Client: I have a nanobody designed against copper resistance protein C. How does it sit?

Target: MVFGARQLTFLAVIASFTPSTVFAHAHLVSQTPAADVTVTPAPSKLTLSFSEGVEPGFSGVTLNGPQQQKPATGKVQLAAGNAKTLIVPLETVLTAGDWRVDWHVVSVDGHKTHGSYRFHVK

Starting design: QVQLVESGGGLVQPGGSLRLSCAASGIISKHYSSGWYRQAPGKQRELVARSLSGGITMYADSVKGRFTISRDNDKSTVYLQMNSLKPEDTAVYYCNIIEYFGGYEEYEQSWGQGTQVTVSS

Consultant: Every structure and binding verdict here is computed, not measured. The binder surrounds target E55: S33 in CDR1 and Y100 in CDR3 hydrogen-bond to it, while in CDR2, R50 forms a salt bridge and L52 rests against it. The binder's L47 and M58 cover target F58, Y107 lies along the target's L78 to A83 loop, and E105 pairs with target K84. Residues belong to the binder unless I assign them to the target.

Client: I'm tempted to drop G54S+Y104G from the panel. Would that mean missing a better binder?

Consultant: Yes, keep it; it is predicted to bind better. In CDR2, S54 gains a hydrogen bond to the backbone of target D109. In CDR3, G104 gives up tyrosine's contact with target V108, but G104 and G103 form backbone bonds with target A83 and G53, respectively. Either change could be responsible. This variant becomes the parent, the design that further changes build on.

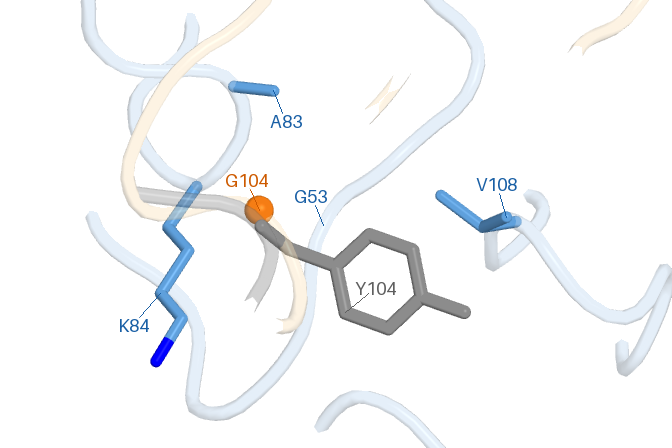
Y104G near target G53, A83, K84 and V108, with the old side chain gray, the new residue orange and target residues blue. These views use one predicted model apiece and draw its polar contacts as dashes; the discussion ignores those that don't recur across predictions.

Client: If we swap in R50G+Y59D+Y100I+Y107W, does the binder hold on any differently?

Consultant: Yes, its predicted hold is far weaker. No reliable pose emerges. Removing R50 and Y100 takes two polar partners from target E55, a plausible cause, though the other changes may contribute.

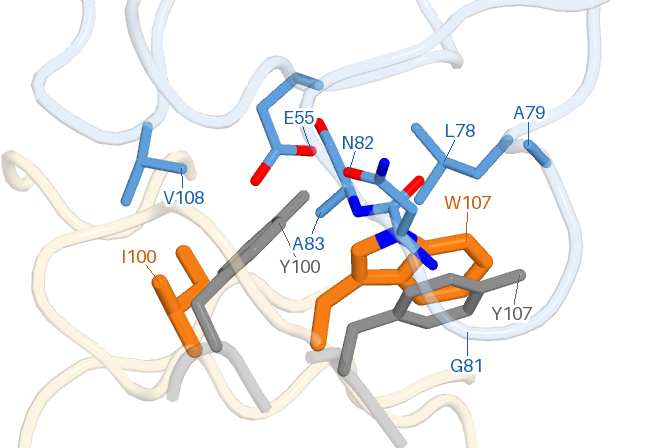
Y107W and Y100I, laid onto the parent's pose, near target E55, L78, A83 and V108.

Client: Is L52G+S53T+G103R+Y107H harmful or helpful?

Consultant: Very harmful, by the predictions. T53 bonds to target E55, R103 pairs with target E52, and H107 keeps tyrosine's loop contacts. But G52 only grazes target E55, and I98 leaves target P56. The lost packing may outweigh the polar gains.

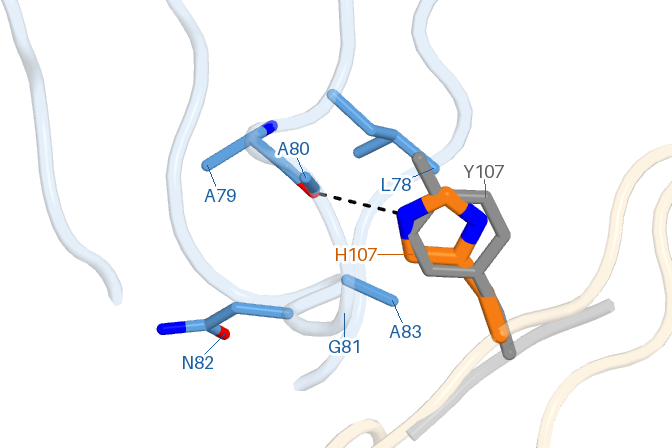
Y107H beside the target loop from L78 to A83.

Client: Would I miss a better binder by dropping S53I+G104N?

Consultant: Yes, modelled binding improves. I53 presses against target V108, which serine only brushes, and N104 reaches it too. The backbone bond to target A83 passes to E105, while G103 loses its own to target G53. Covering the hydrophobic valine plausibly helps. This is the new parent.

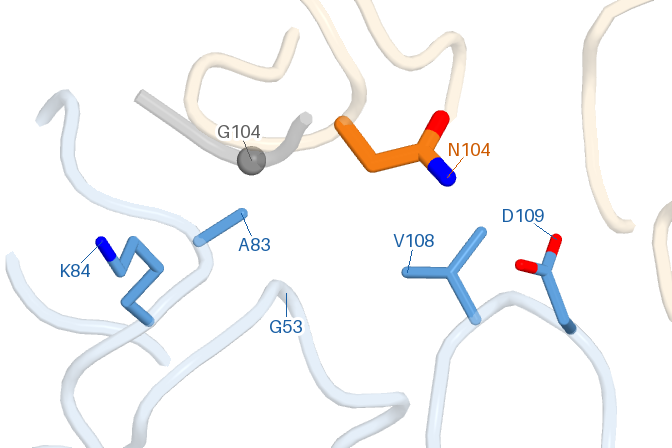
G104N near target G53, A83, K84, V108 and D109.

Client: Does S54G+M58Q alter the hold?

Consultant: Yes, it is predicted to weaken. Q58 still meets target F58 but loses methionine's contact with target V106, suggesting that a polar amide suits this greasy patch less well. G54 also loses serine's faint contacts, and Y100 its bond to the backbone of target V54.

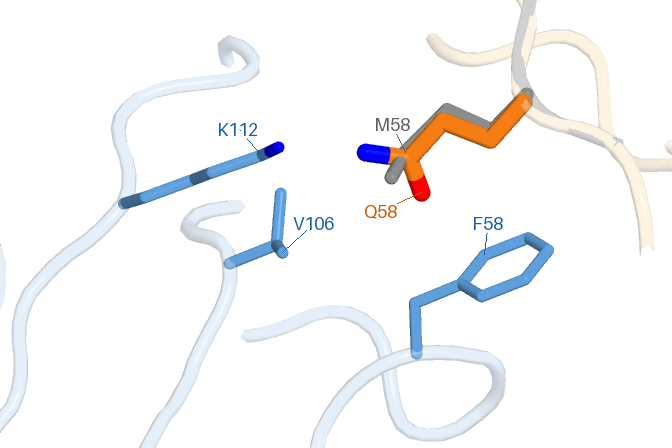
M58Q near target F58, V106 and K112, with the parent laid onto the new pose.

Client: Does L52G+S54Y+I98Y+Y100F help or harm?

Consultant: It harms predicted binding greatly. Y54 settles against target D109 and G110, and Y98 adds target L78. However, F100 lacks tyrosine's hydroxyl and its bonds to target V54 and E55, G52 sheds packing, and R50 loses its salt bridge. Added bulk apparently cannot replace that network.

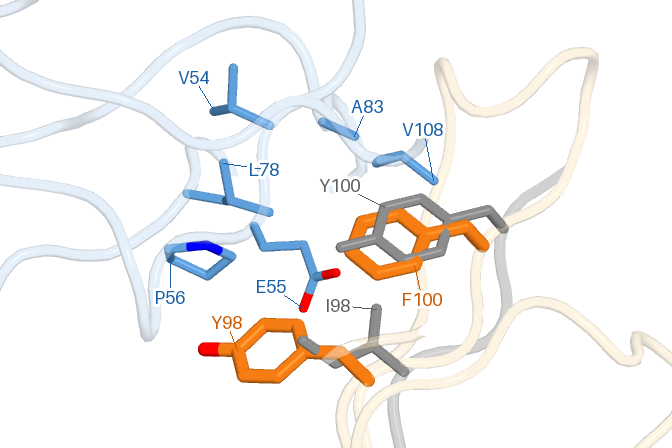
Y100F and I98Y near target V54, E55, P56 and L78.

Client: If I leave out S54K+Y100I, am I passing up a better binder?

Consultant: No, drop it; computed binding falls steeply. There is no trustworthy pose to inspect, but isoleucine's side chain cannot make Y100's hydrogen bonds, which may explain the fall.

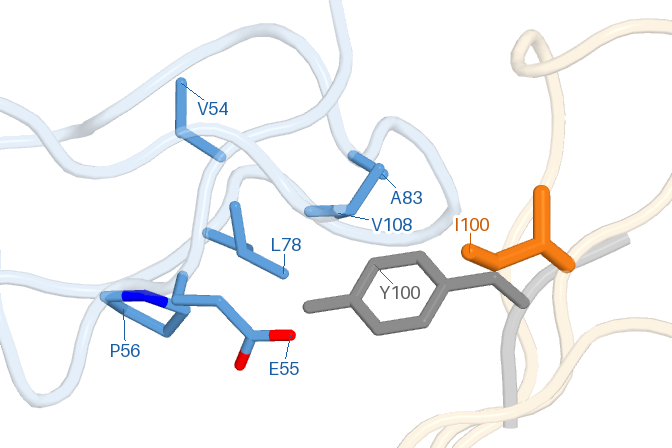
Y100I near target V54, E55, A83 and V108.

Client: Would L52Y+S54W+Y100R+N104R grip any differently?

Consultant: Yes, far more weakly in the model. The binder shifts, with Y52 lying against target V106 and V108 to G110, W54 meeting target D109, and R104 pairing with target E52. R100 makes only glancing contacts, and positions 33, 52 and 100 all let go of target E55, probably a poor trade.

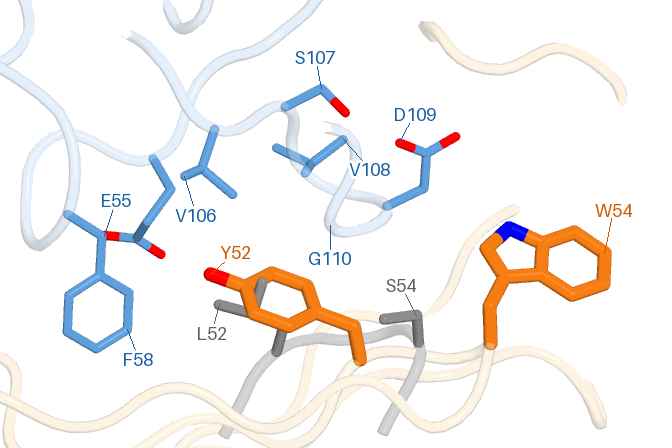
L52Y and S54W near target E55, V106, V108, D109 and G110.

Client: Is S33T+S54V+Y100D+Y107H harmful or helpful?

Consultant: Severely harmful, the prediction says. With no dependable pose, I can only infer why: two hydrogen-bond partners of target E55 change together, and D100 could put a negative charge beside that glutamate.

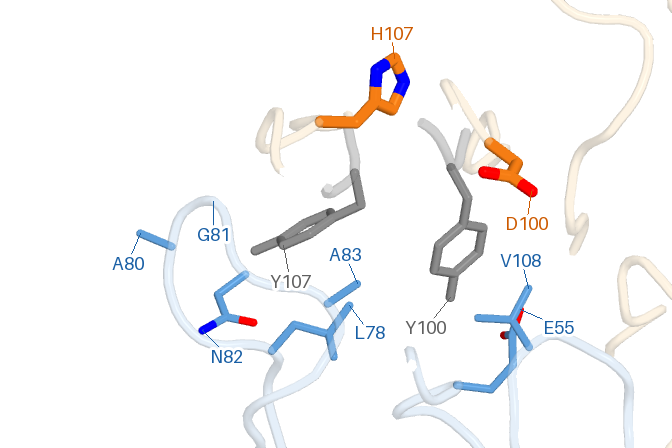
Y107H and Y100D, laid onto the parent's pose, near target E55, L78, A83 and V108.

Client: I'm inclined to cut L52F+I56D+N104D+E106V. Would I lose a better binder?

Consultant: No, expected binding declines sharply. F52 reaches more of the target, but D56 loses isoleucine's packing against target G110, and M58 leaves target V106. D104 pairs with target K84 while approaching target E52, where like charges may repel. Position 106 stays peripheral.

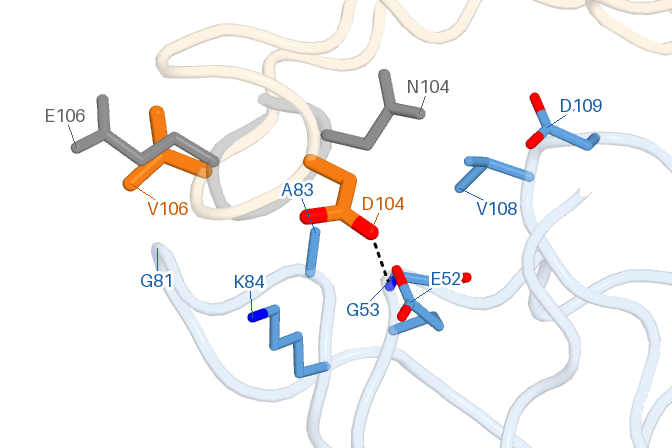
N104D and E106V near target E52, G81, A83 and K84.

Client: If we use I28L+N104Y+E105S+E108R, does the hold differ?

Consultant: Yes, the modelled hold loosens. S105 keeps the backbone bond to target A83 but loses the salt bridge to target K84. Y104 still touches target V108 while I53 no longer does, perhaps through crowding. Positions 28 and 108 make no lasting contact before or after.

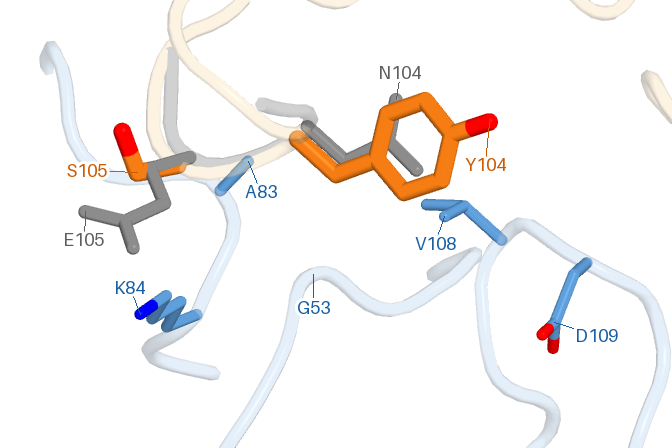
E105S and N104Y near target A83, K84 and V108.

Client: Is Y100F+N104V harmful or helpful?

Consultant: Strongly harmful, as modelled. V104 retains the contact with target V108, and F100 still meets target A83 and V108, but it loses target E55 and the bond to the backbone of target V54. That points to the tyrosine hydroxyl, although N104V may share the blame.

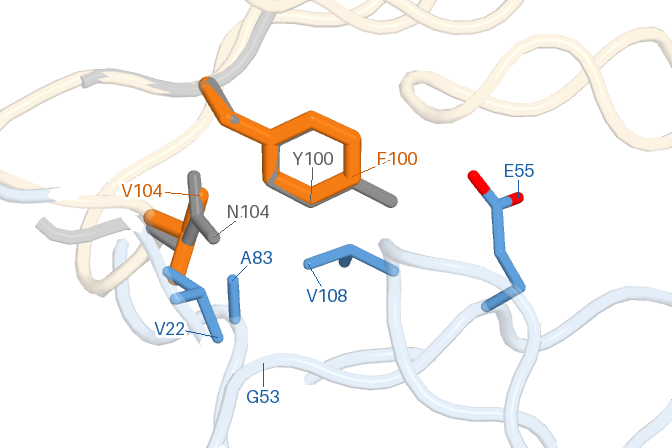
Y100F and N104V near target E55, A83 and V108, with the parent laid onto the new pose.

Client: Would dropping the variant with just N104Y+E105S mean missing a better binder?

Consultant: No, its predicted binding is below the parent's, even without I28L and E108R. Y104 keeps asparagine's contact with target V108, but the short S105 no longer reaches target K84, leaving only its backbone bond to target A83. Y100 also loses its packing against target E55. Either loss could matter, and the effects of the two changes remain entangled.

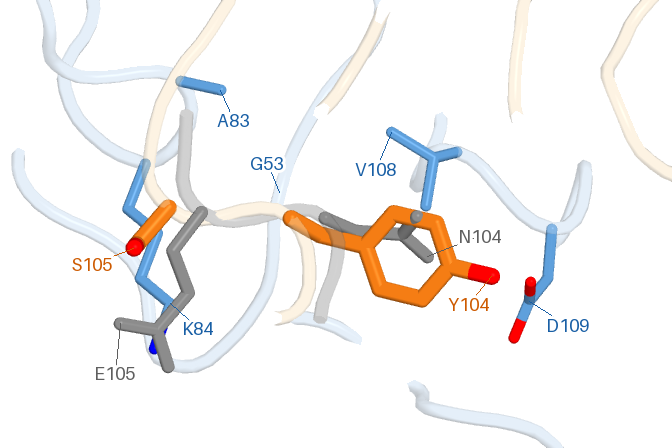
E105S and N104Y beside target G53, A83, K84 and V108.

Client: Does swapping in S54K+F101Y+E105T+E108R affect the hold?

Consultant: Yes, it is predicted to hold on better. Where serine only skims target D109, the long, positive K54 forms a salt bridge, a likely contributor. T105 gives up the salt bridge to target K84 but keeps the packing there and the backbone bond to target A83. Y101 and R108 have no consistent contacts. All four changes enter the parent.

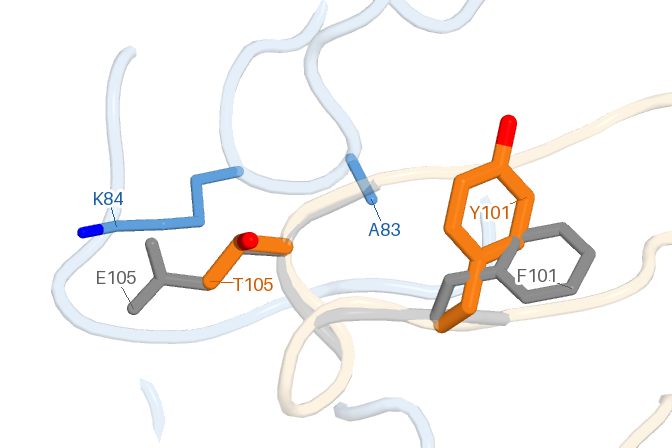
E105T and F101Y with target A83 and K84.

Client: Does Y100S+E106G harm or help?

Consultant: It does great harm to computed binding, and the pose is uncertain. Serine is probably too short to span target E55, A83 and V108 as tyrosine does. E106 has little contact to lose, though glycine could loosen CDR3.

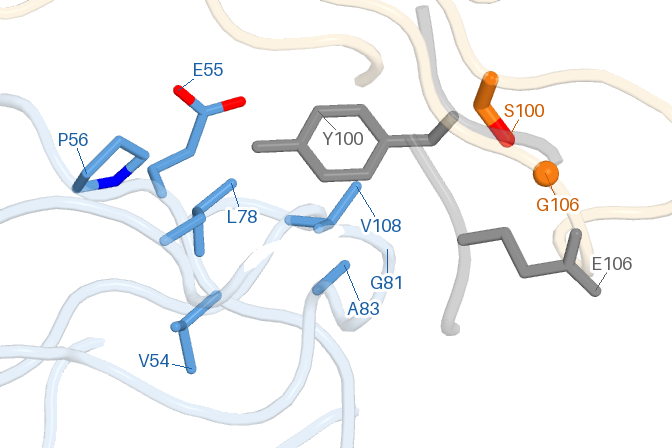
Y100S and E106G, laid onto the parent's pose, near target E55, G81, A83 and V108.

Client: Would skipping S33K+Y59F+Y100Q+T105I cost me a better binder?

Consultant: No, it is expected to bind far worse. No pose is convincing. Q100 removes the aromatic ring, and K33 puts a long chain where a small serine bonds to target E55; either could disrupt that site.

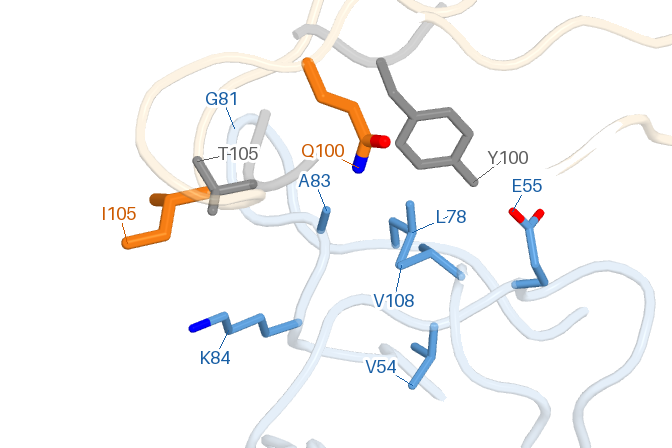
Y100Q and T105I near target E55, A83, K84 and V108.

Client: With L52F+Y59H, is the grip any different?

Consultant: Yes, the predicted grip weakens. F52 keeps target E55 and adds target V106 and G110, while H59, like tyrosine, hardly meets target F58. T105 slips off target K84, but the contacts offer no clear explanation.

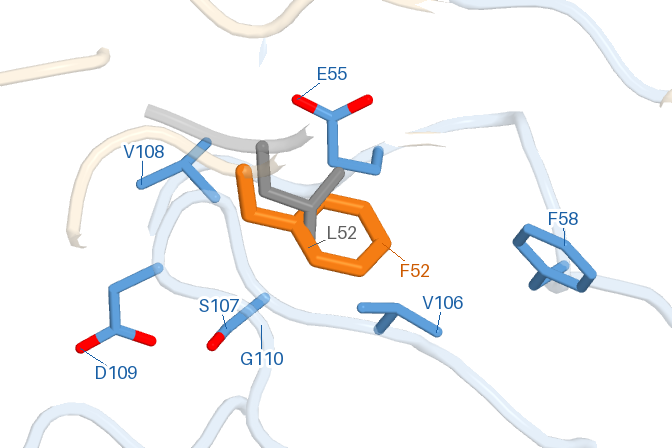
L52F near target E55, F58, V106 and G110.

Client: Is L52M+N104T harmful or helpful?

Consultant: Very harmful, in the model. M52 adds target V106, and T104 bonds to the backbone of target G53. Yet Y100 loses packing against target E55, as does T105 against target K84, so the new contacts may come at the expense of CDR3's fit.

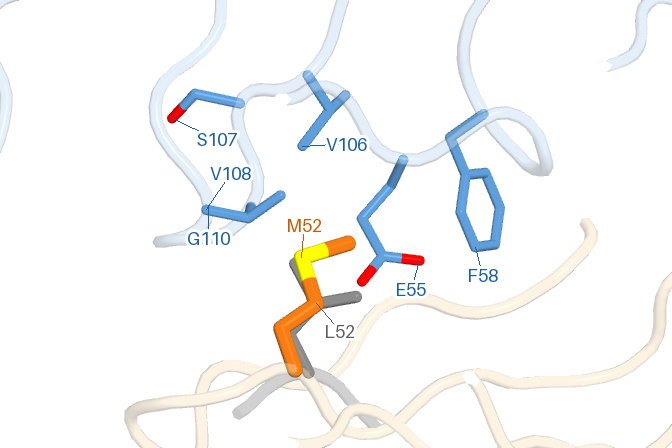
L52M near target E55, F58, V106 and V108.

Client: Which design comes out best overall?

Consultant: The one carrying S53I+G54K+F101Y+Y104N+E105T+E108R relative to the start. It is predicted to bind far better than the starting design, with a confidently modelled interface.

Final design: QVQLVESGGGLVQPGGSLRLSCAASGIISKHYSSGWYRQAPGKQRELVARSLIKGITMYADSVKGRFTISRDNDKSTVYLQMNSLKPEDTAVYYCNIIEYYGGNTEYRQSWGQGTQVTVSS

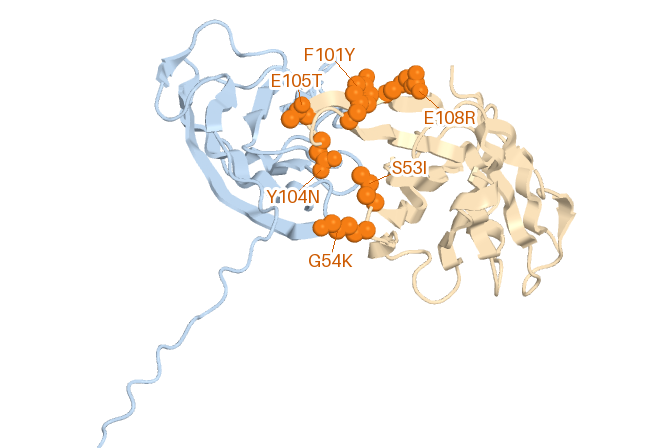
The final complex, with the target pale blue, the binder pale orange and side chains that differ from the start as orange spheres.

Client: So what does this target want from a binder?

Consultant: The predictions favor enclosing target E55 with a small hydroxyl at binder position 33, arginine at 50, leucine at 52 and tyrosine at 100, which supplies both a ring and hydrogen bonds. Around that core they favor hydrophobic cover: I53 on target V108, L47 and M58 on target F58, I56 on target G110 and I98 on target P56. At the edges, lysine at 54 complements target D109, N104 meets target V108, Y107 follows the target's L78 to A83 loop, and position 105 bonds through its backbone to target A83 without needing a charge.

They disfavor replacing Y100 or L52, since every such variant fares worse, and they hint against polar residues at 56 and 58. Because changes always come in groups, these preferences are inferences. Above all, they argue against adding peripheral contacts at the cost of the network around target E55.